The target was a BON domain-containing protein from Pseudonocardiaceae, and the sequence used may represent a single domain of it. The site examined lay mainly along a short helix and the strand that follows it, near the C-terminal end of the chain.

Target sequence: MNVSTESESTELAITSSAEWPAARRSLSRWLLRRDVPELLACDVVLVAEEALTLDGPLSITAEASAEAVVLTITGQAEIDPVGLPMAHAAAEKVEVERTTVVAHFPLPRSEAP

The binder was a nanobody (VHH) of 125 residues with this starting sequence: QVQLQESGGGLVQAGGSLRLSCAASGRVSSISLTGWYRQAPGKEREFVATISSKGGLSYADSVKGRFTISRDNAKNTVYLQMNSLKPEDTAVYYCAAVVKQIVGELGRYTGIVYWGQGTQVTVSS

Residues were numbered sequentially along each chain, not by an antibody scheme. All structures and effects reported here were computed predictions, and none was measured. Each step made one mutation in the working design, meaning the best design up to that point, and only mutations that improved on it were carried forward.

The first step, A96M, lengthened an alanine at the base of the binder's CDR3. Its contacts were unknown, because the starting design could not be placed reliably on the target. Computationally, the binder carrying A96M bound unfavorably compared with the starting design. The variant could not be placed either, so no contact explained the result, and alanine stayed.

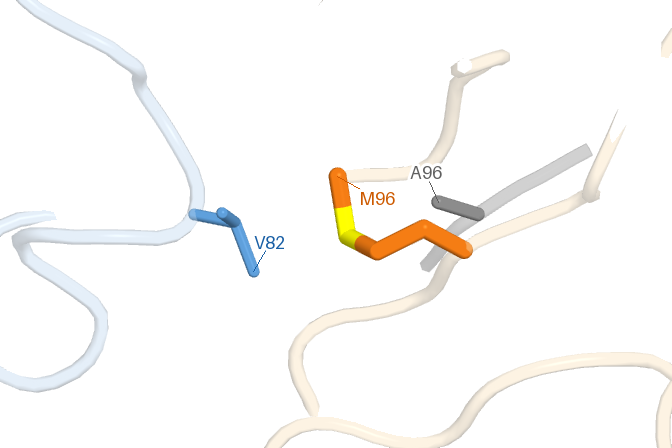
A96M is shown near target Val82, with the old side chain in gray, the new one in orange and the target in blue. These views use one predicted model apiece and draw its polar contacts as dashes; the text goes by what most predictions agree on, which may be fewer bonds.

L33P put proline into the binder's CDR1 in place of a leucine whose partners were likewise undefined. Following L33P, the binder was predicted to bind less tightly, and the mutation was dropped. Its position on the target remained uncertain. Proline restricts the backbone and offers less nonpolar surface than leucine, and either property may have mattered.

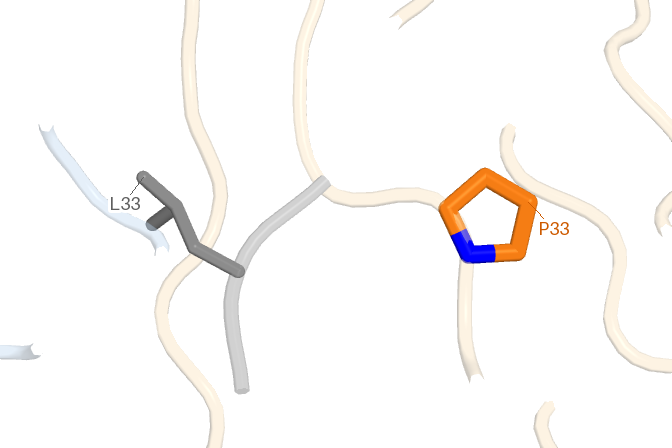
L33P is shown with the two binders superimposed and no target residue near enough to draw.

S32L replaced the neighboring CDR1 serine, also without assignable contacts, with a larger, nonpolar residue. The predicted effect on the binder's hold was a large tightening. The complex now adopted a credible arrangement, with binder Leu32 resting against His88 and Ala89 of the target helix. Leucine probably supplied a hydrophobic anchor that serine was too short and polar to provide. This variant became the working design.

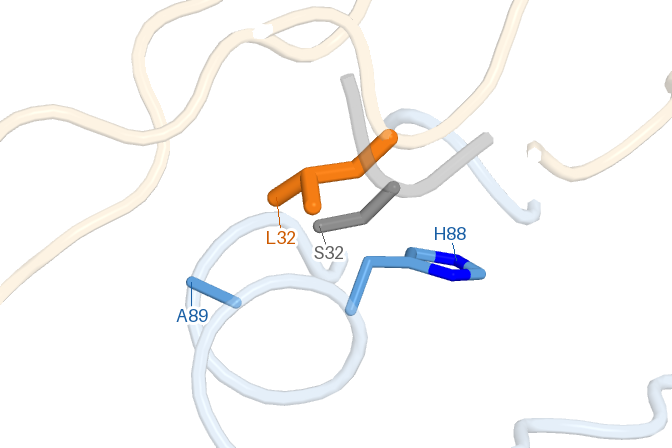
S32L is shown beside target His88 and Ala89.

L33D introduced a negative charge at binder Leu33, which now lay against target Pro81, Val82 and His88. In the model, this mutation greatly weakened binding, and it was discarded. No dependable binding mode remained, plausibly because a carboxylate would have to shed water to enter this largely nonpolar patch.

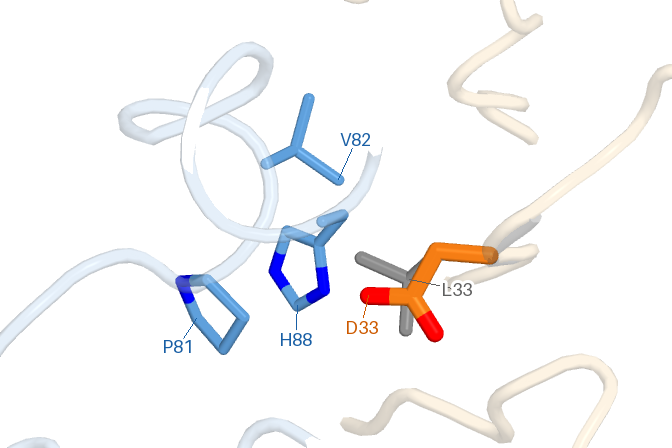
L33D is overlaid on the earlier design's pose, with target Pro81, Val82 and His88.

V98K placed lysine at a CDR3 position where the binder's valine contacted target Val82 and Pro85. The variant's predicted affinity was far lower than that of the working design, so valine was retained. The lysine's contacts could not be established, but a long, charged side chain seemed poorly matched to two target side chains made only of hydrocarbon.

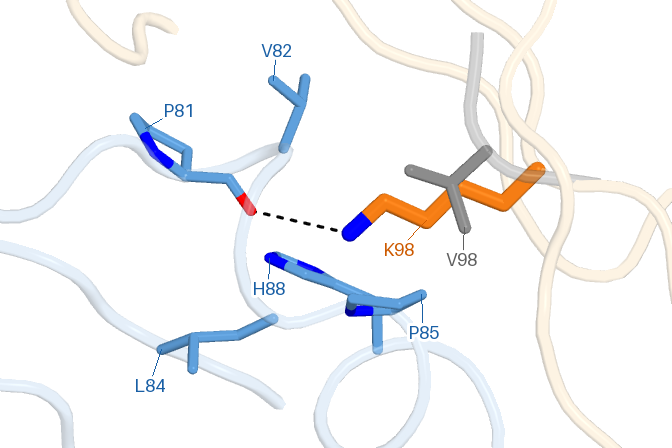
V98K is shown among target Pro81, Val82, Leu84, Pro85 and His88.

L33N exchanged binder Leu33, the partner of target Pro81, Val82 and His88, for a neutral amide of similar size. Computationally, the binder carrying L33N bound very unfavorably compared with the working design and was set aside. Its placement was again unreliable. Charge alone was therefore unlikely to explain the aspartate result, and the loss of leucine's nonpolar surface was the more probable common cause.

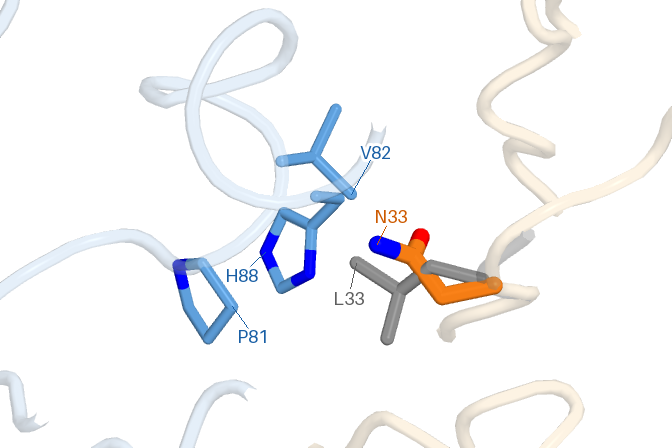
L33N is overlaid on the earlier design's pose, beside target Pro81, Val82 and His88.

V113L added one carbon to a binder CDR3 valine that sat against target Val82 and Pro85. Following V113L, the binder was expected to bind much less tightly, and valine stayed. The variant had no well-defined position on the target. Since both residues are hydrophobic, leucine's greater reach or different branching presumably disturbed a close fit.

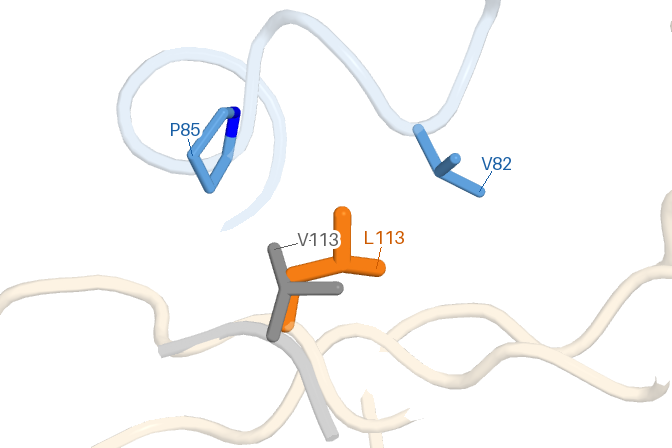
V113L is shown with target Val82 and Pro85.

K100I substituted isoleucine for a lysine in the binder's CDR3 that only grazed target Ala89. The modelled hold on the target became looser, and the mutation was not kept. Ile100 did settle against target Pro85 and Met86, but the binder shifted. Its Leu32 left target His88, its Ala96 left target Val82, and its Lys54 lost a salt bridge to target Glu92. The local gain apparently failed to repay these losses elsewhere.

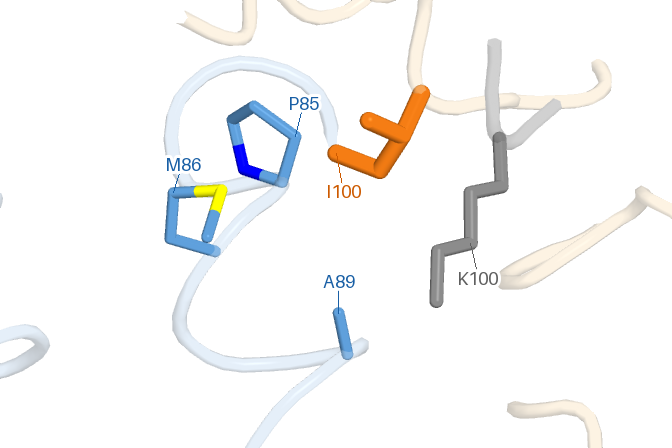
K100I is shown with the two binders superimposed, near target Pro85, Met86 and Ala89.

G111S added a small side chain to a binder CDR3 glycine in slight contact with target Pro85 and Ala89. This mutation sharply weakened predicted binding and was rejected. No trustworthy complex emerged. There may have been too little room beside the helix, or the loop may have needed a backbone conformation that glycine adopts most easily.

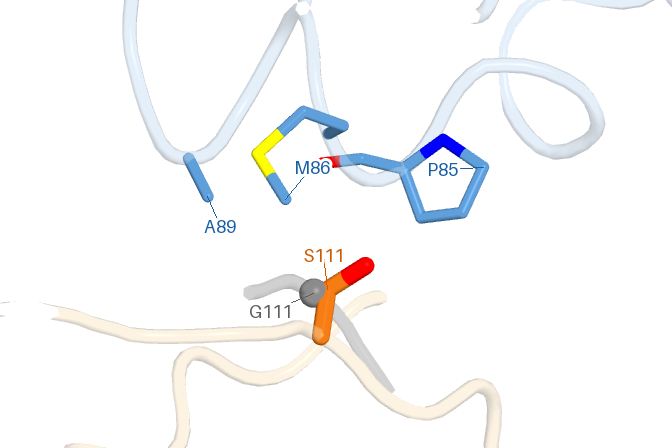
G111S is overlaid on the earlier design's pose, with target Pro85, Met86 and Ala89.

V113I enlarged binder Val113, still against target Val82 and Pro85, while preserving its branch next to the backbone. The variant's computed affinity was far lower than that of the working design, which was left unchanged. As with leucine, the binder could not be placed with confidence. Together, the two substitutions suggested a limit on size more than a preference in branching.

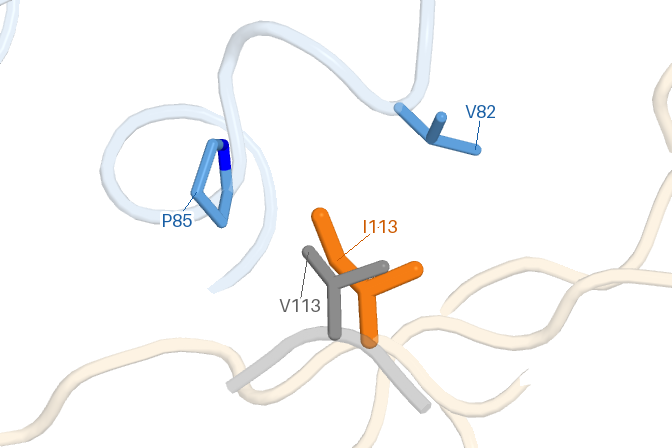
V113I is shown beside target Val82 and Pro85.

T110A trimmed a threonine in the binder's CDR3 that lightly brushed target Met86 and Ala89. Computationally, the binder carrying T110A bound favorably compared with the working design, and the mutation was carried forward with S32L. Alanine made the same marginal contacts, so these did not explain the gain. A smaller, unbranched residue may have let the loop settle more easily.

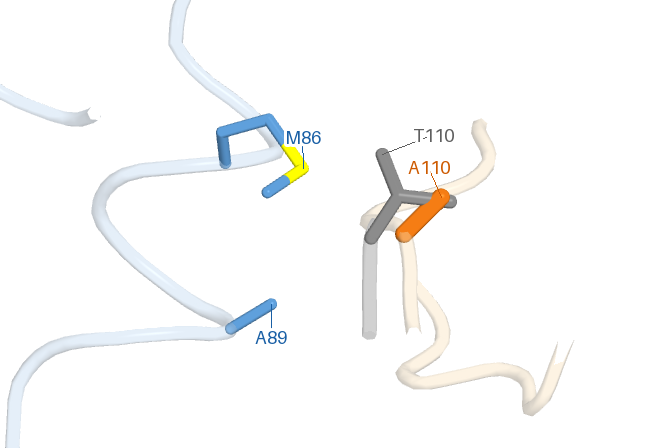
T110A is shown near target Met86 and Ala89.

Y109R replaced the adjacent binder tyrosine, which hydrogen-bonded to target Asp43 and lay across target Met86, Ala89 and Ala90. Following Y109R, the binder was predicted to bind less tightly, so tyrosine was kept. Arginine formed a salt bridge with Asp43 but gave up the packing on the helix. An ion pair was apparently worth less here than a residue that served both polar and nonpolar partners.

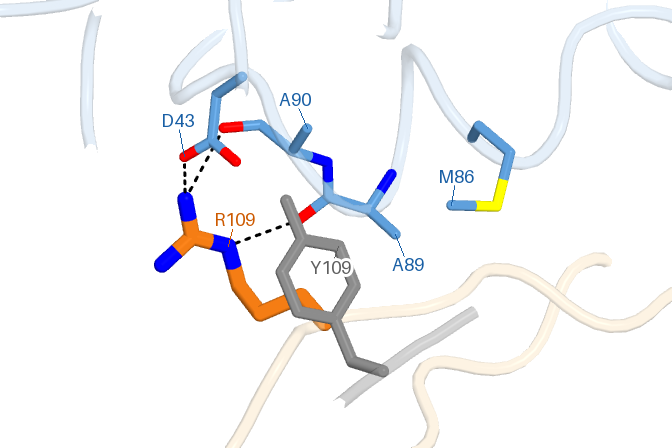
Y109R is shown with target Asp43, Met86, Ala89 and Ala90.

L33D was then made in the design containing T110A, where binder Leu33 still met target Pro81, Val82 and His88. The predicted effect was a much looser hold, and leucine stayed. The complex once more lacked a reliable arrangement, suggesting that the change in CDR3 had not eased the need for a nonpolar residue here.

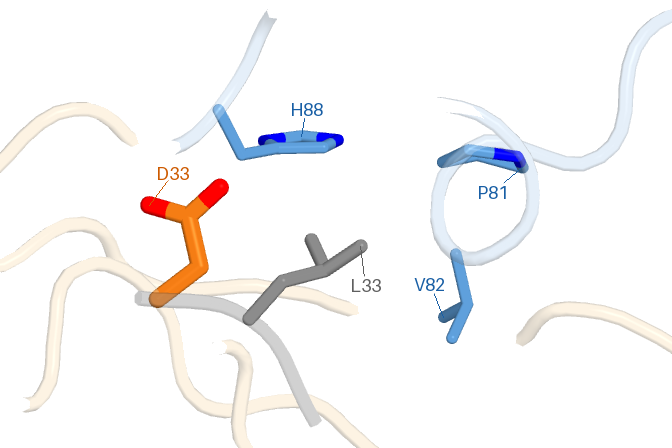
L33D is shown among target Pro81, Val82 and His88.

T50W put the bulkiest side chain into the binder's CDR2, where threonine rested on target Pro81. In the model, the mutation severely weakened binding, and it was dropped. No contacts could be assigned with confidence. The indole ring was probably too large for the space beside the proline and may have held the surrounding surfaces apart.

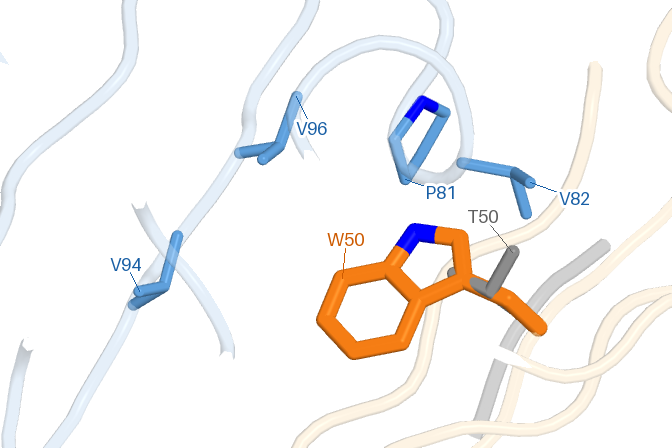
T50W is shown with target Pro81, Val82, Val94 and Val96.

G56I gave a branched, nonpolar side chain to a binder CDR2 glycine that had no consistent contact with the target. The variant's predicted affinity was higher than that of the working design. Ile56 lay against Lys93 and Glu95 on the target strand, and binder Phe47 gained a contact with target Asp80. Lysine and glutamate have hydrocarbon stems beneath their charged tips, and isoleucine probably extended the interface across them. G56I joined the working design.

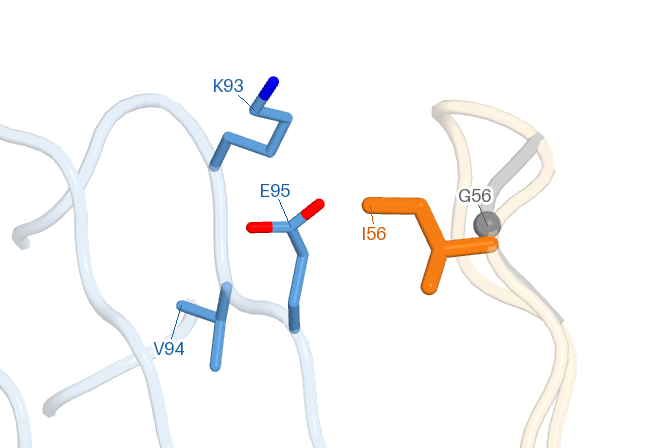
G56I is shown beside target Lys93, Val94 and Glu95.

K54D reversed the charge of a binder CDR2 lysine that lay against target Glu92 and formed a salt bridge with it. Computationally, the binder carrying K54D bound unfavorably compared with the working design, so lysine was retained. Aspartate scarcely reached Glu92, and binder Ile56 lost its contact with target Glu95. The likely cause was the exchange of attraction for repulsion beside an acidic strand.

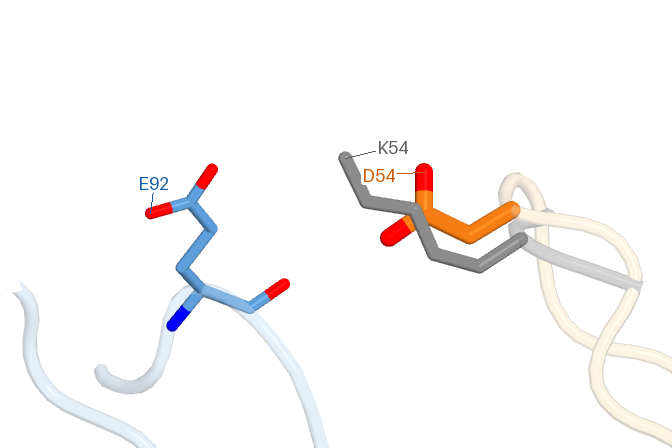
K54D is shown near target Glu92.

T50I exchanged binder Thr50, in contact with target Pro81, for a similarly branched but larger and wholly nonpolar residue. Following T50I, the binder was expected to bind far less tightly, and the mutation was discarded. Its binding mode became uncertain. Both isoleucine and tryptophan added bulk and removed a hydroxyl group, so either crowding or lost polarity could have been responsible.

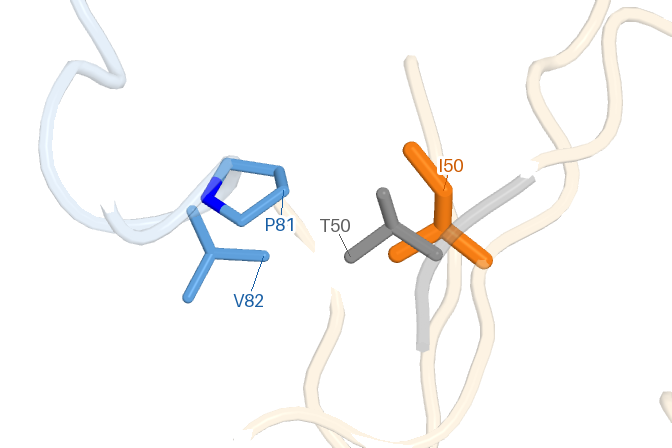
T50I is shown with target Pro81 and Val82.

L33A shortened binder Leu33, which spanned target Pro81, Val82 and His88, to a methyl side chain. The modelled hold on the target became much looser, and leucine was again retained. The variant could not be positioned reliably. Because alanine adds neither charge nor polarity, the result suggested that this position needed leucine's size and shape as well as its nonpolar character.

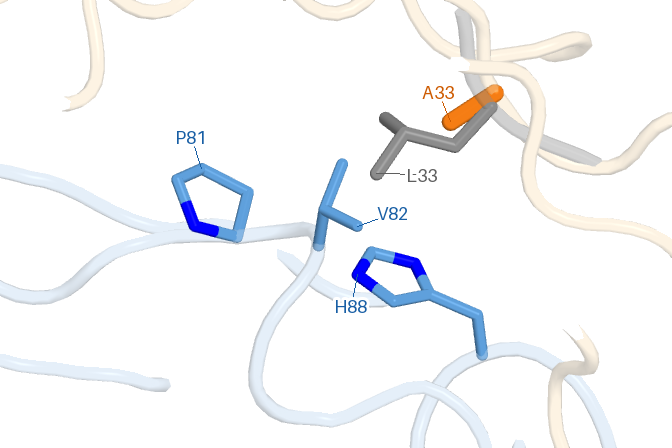
L33A is overlaid on the earlier design's pose, near target Pro81, Val82 and His88.

The best design of the series carried S32L, T110A and G56I. It ranked far above the starting design in predicted binding, and its interface was modelled with moderate confidence.

Final sequence: QVQLQESGGGLVQAGGSLRLSCAASGRVSSILLTGWYRQAPGKEREFVATISSKGILSYADSVKGRFTISRDNAKNTVYLQMNSLKPEDTAVYYCAAVVKQIVGELGRYAGIVYWGQGTQVTVSS

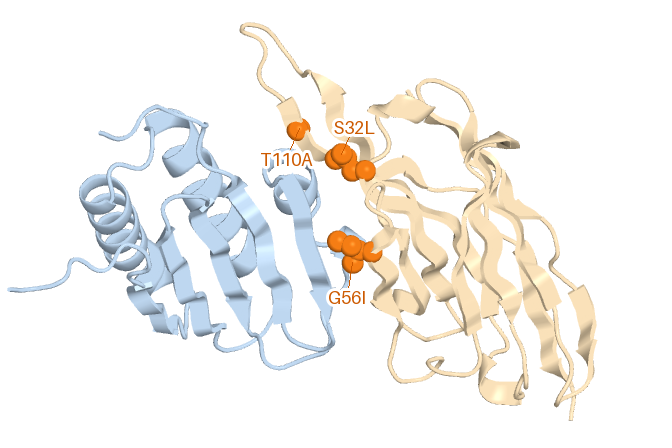
The whole final complex is shown with the target in pale blue, the binder in pale orange and the side chains that differ from the start as orange spheres.

Overall, the predictions favored a closely fitted nonpolar surface over the target helix at Pro81, Val82, Pro85, His88 and Ala89. On the binder, this meant leucines at positions 32 and 33, compact valines at 98 and 113, and small residues at Thr50, Ala96, Ala110 and Gly111. Binder Tyr109 combined packing on the helix with a hydrogen bond to target Asp43, while binder Lys100 hydrogen-bonded to the backbone of target Ala89 in the final model.

Along the target strand, the predictions favored a positive charge at binder position 54, facing Glu92, and a nonpolar side chain at 56, against Lys93 and Glu95. Other modelled contacts were not tested by mutation. Binder Tyr37 and Phe47 covered the target from Asp80 to Val82, binder Ser58 hydrogen-bonded to the backbone of target Val96, and binder Asp61 and Lys64 formed salt bridges with target Arg98 and Glu97, respectively.

The predictions disfavored polar or shorter residues at binder position 33, a long charged residue at 98, an acid at 54, and added bulk at 50, 96, 111 or 113, where even one extra carbon could be costly. They also disfavored gaining a local contact at the expense of established ones, as happened at positions 100 and 109.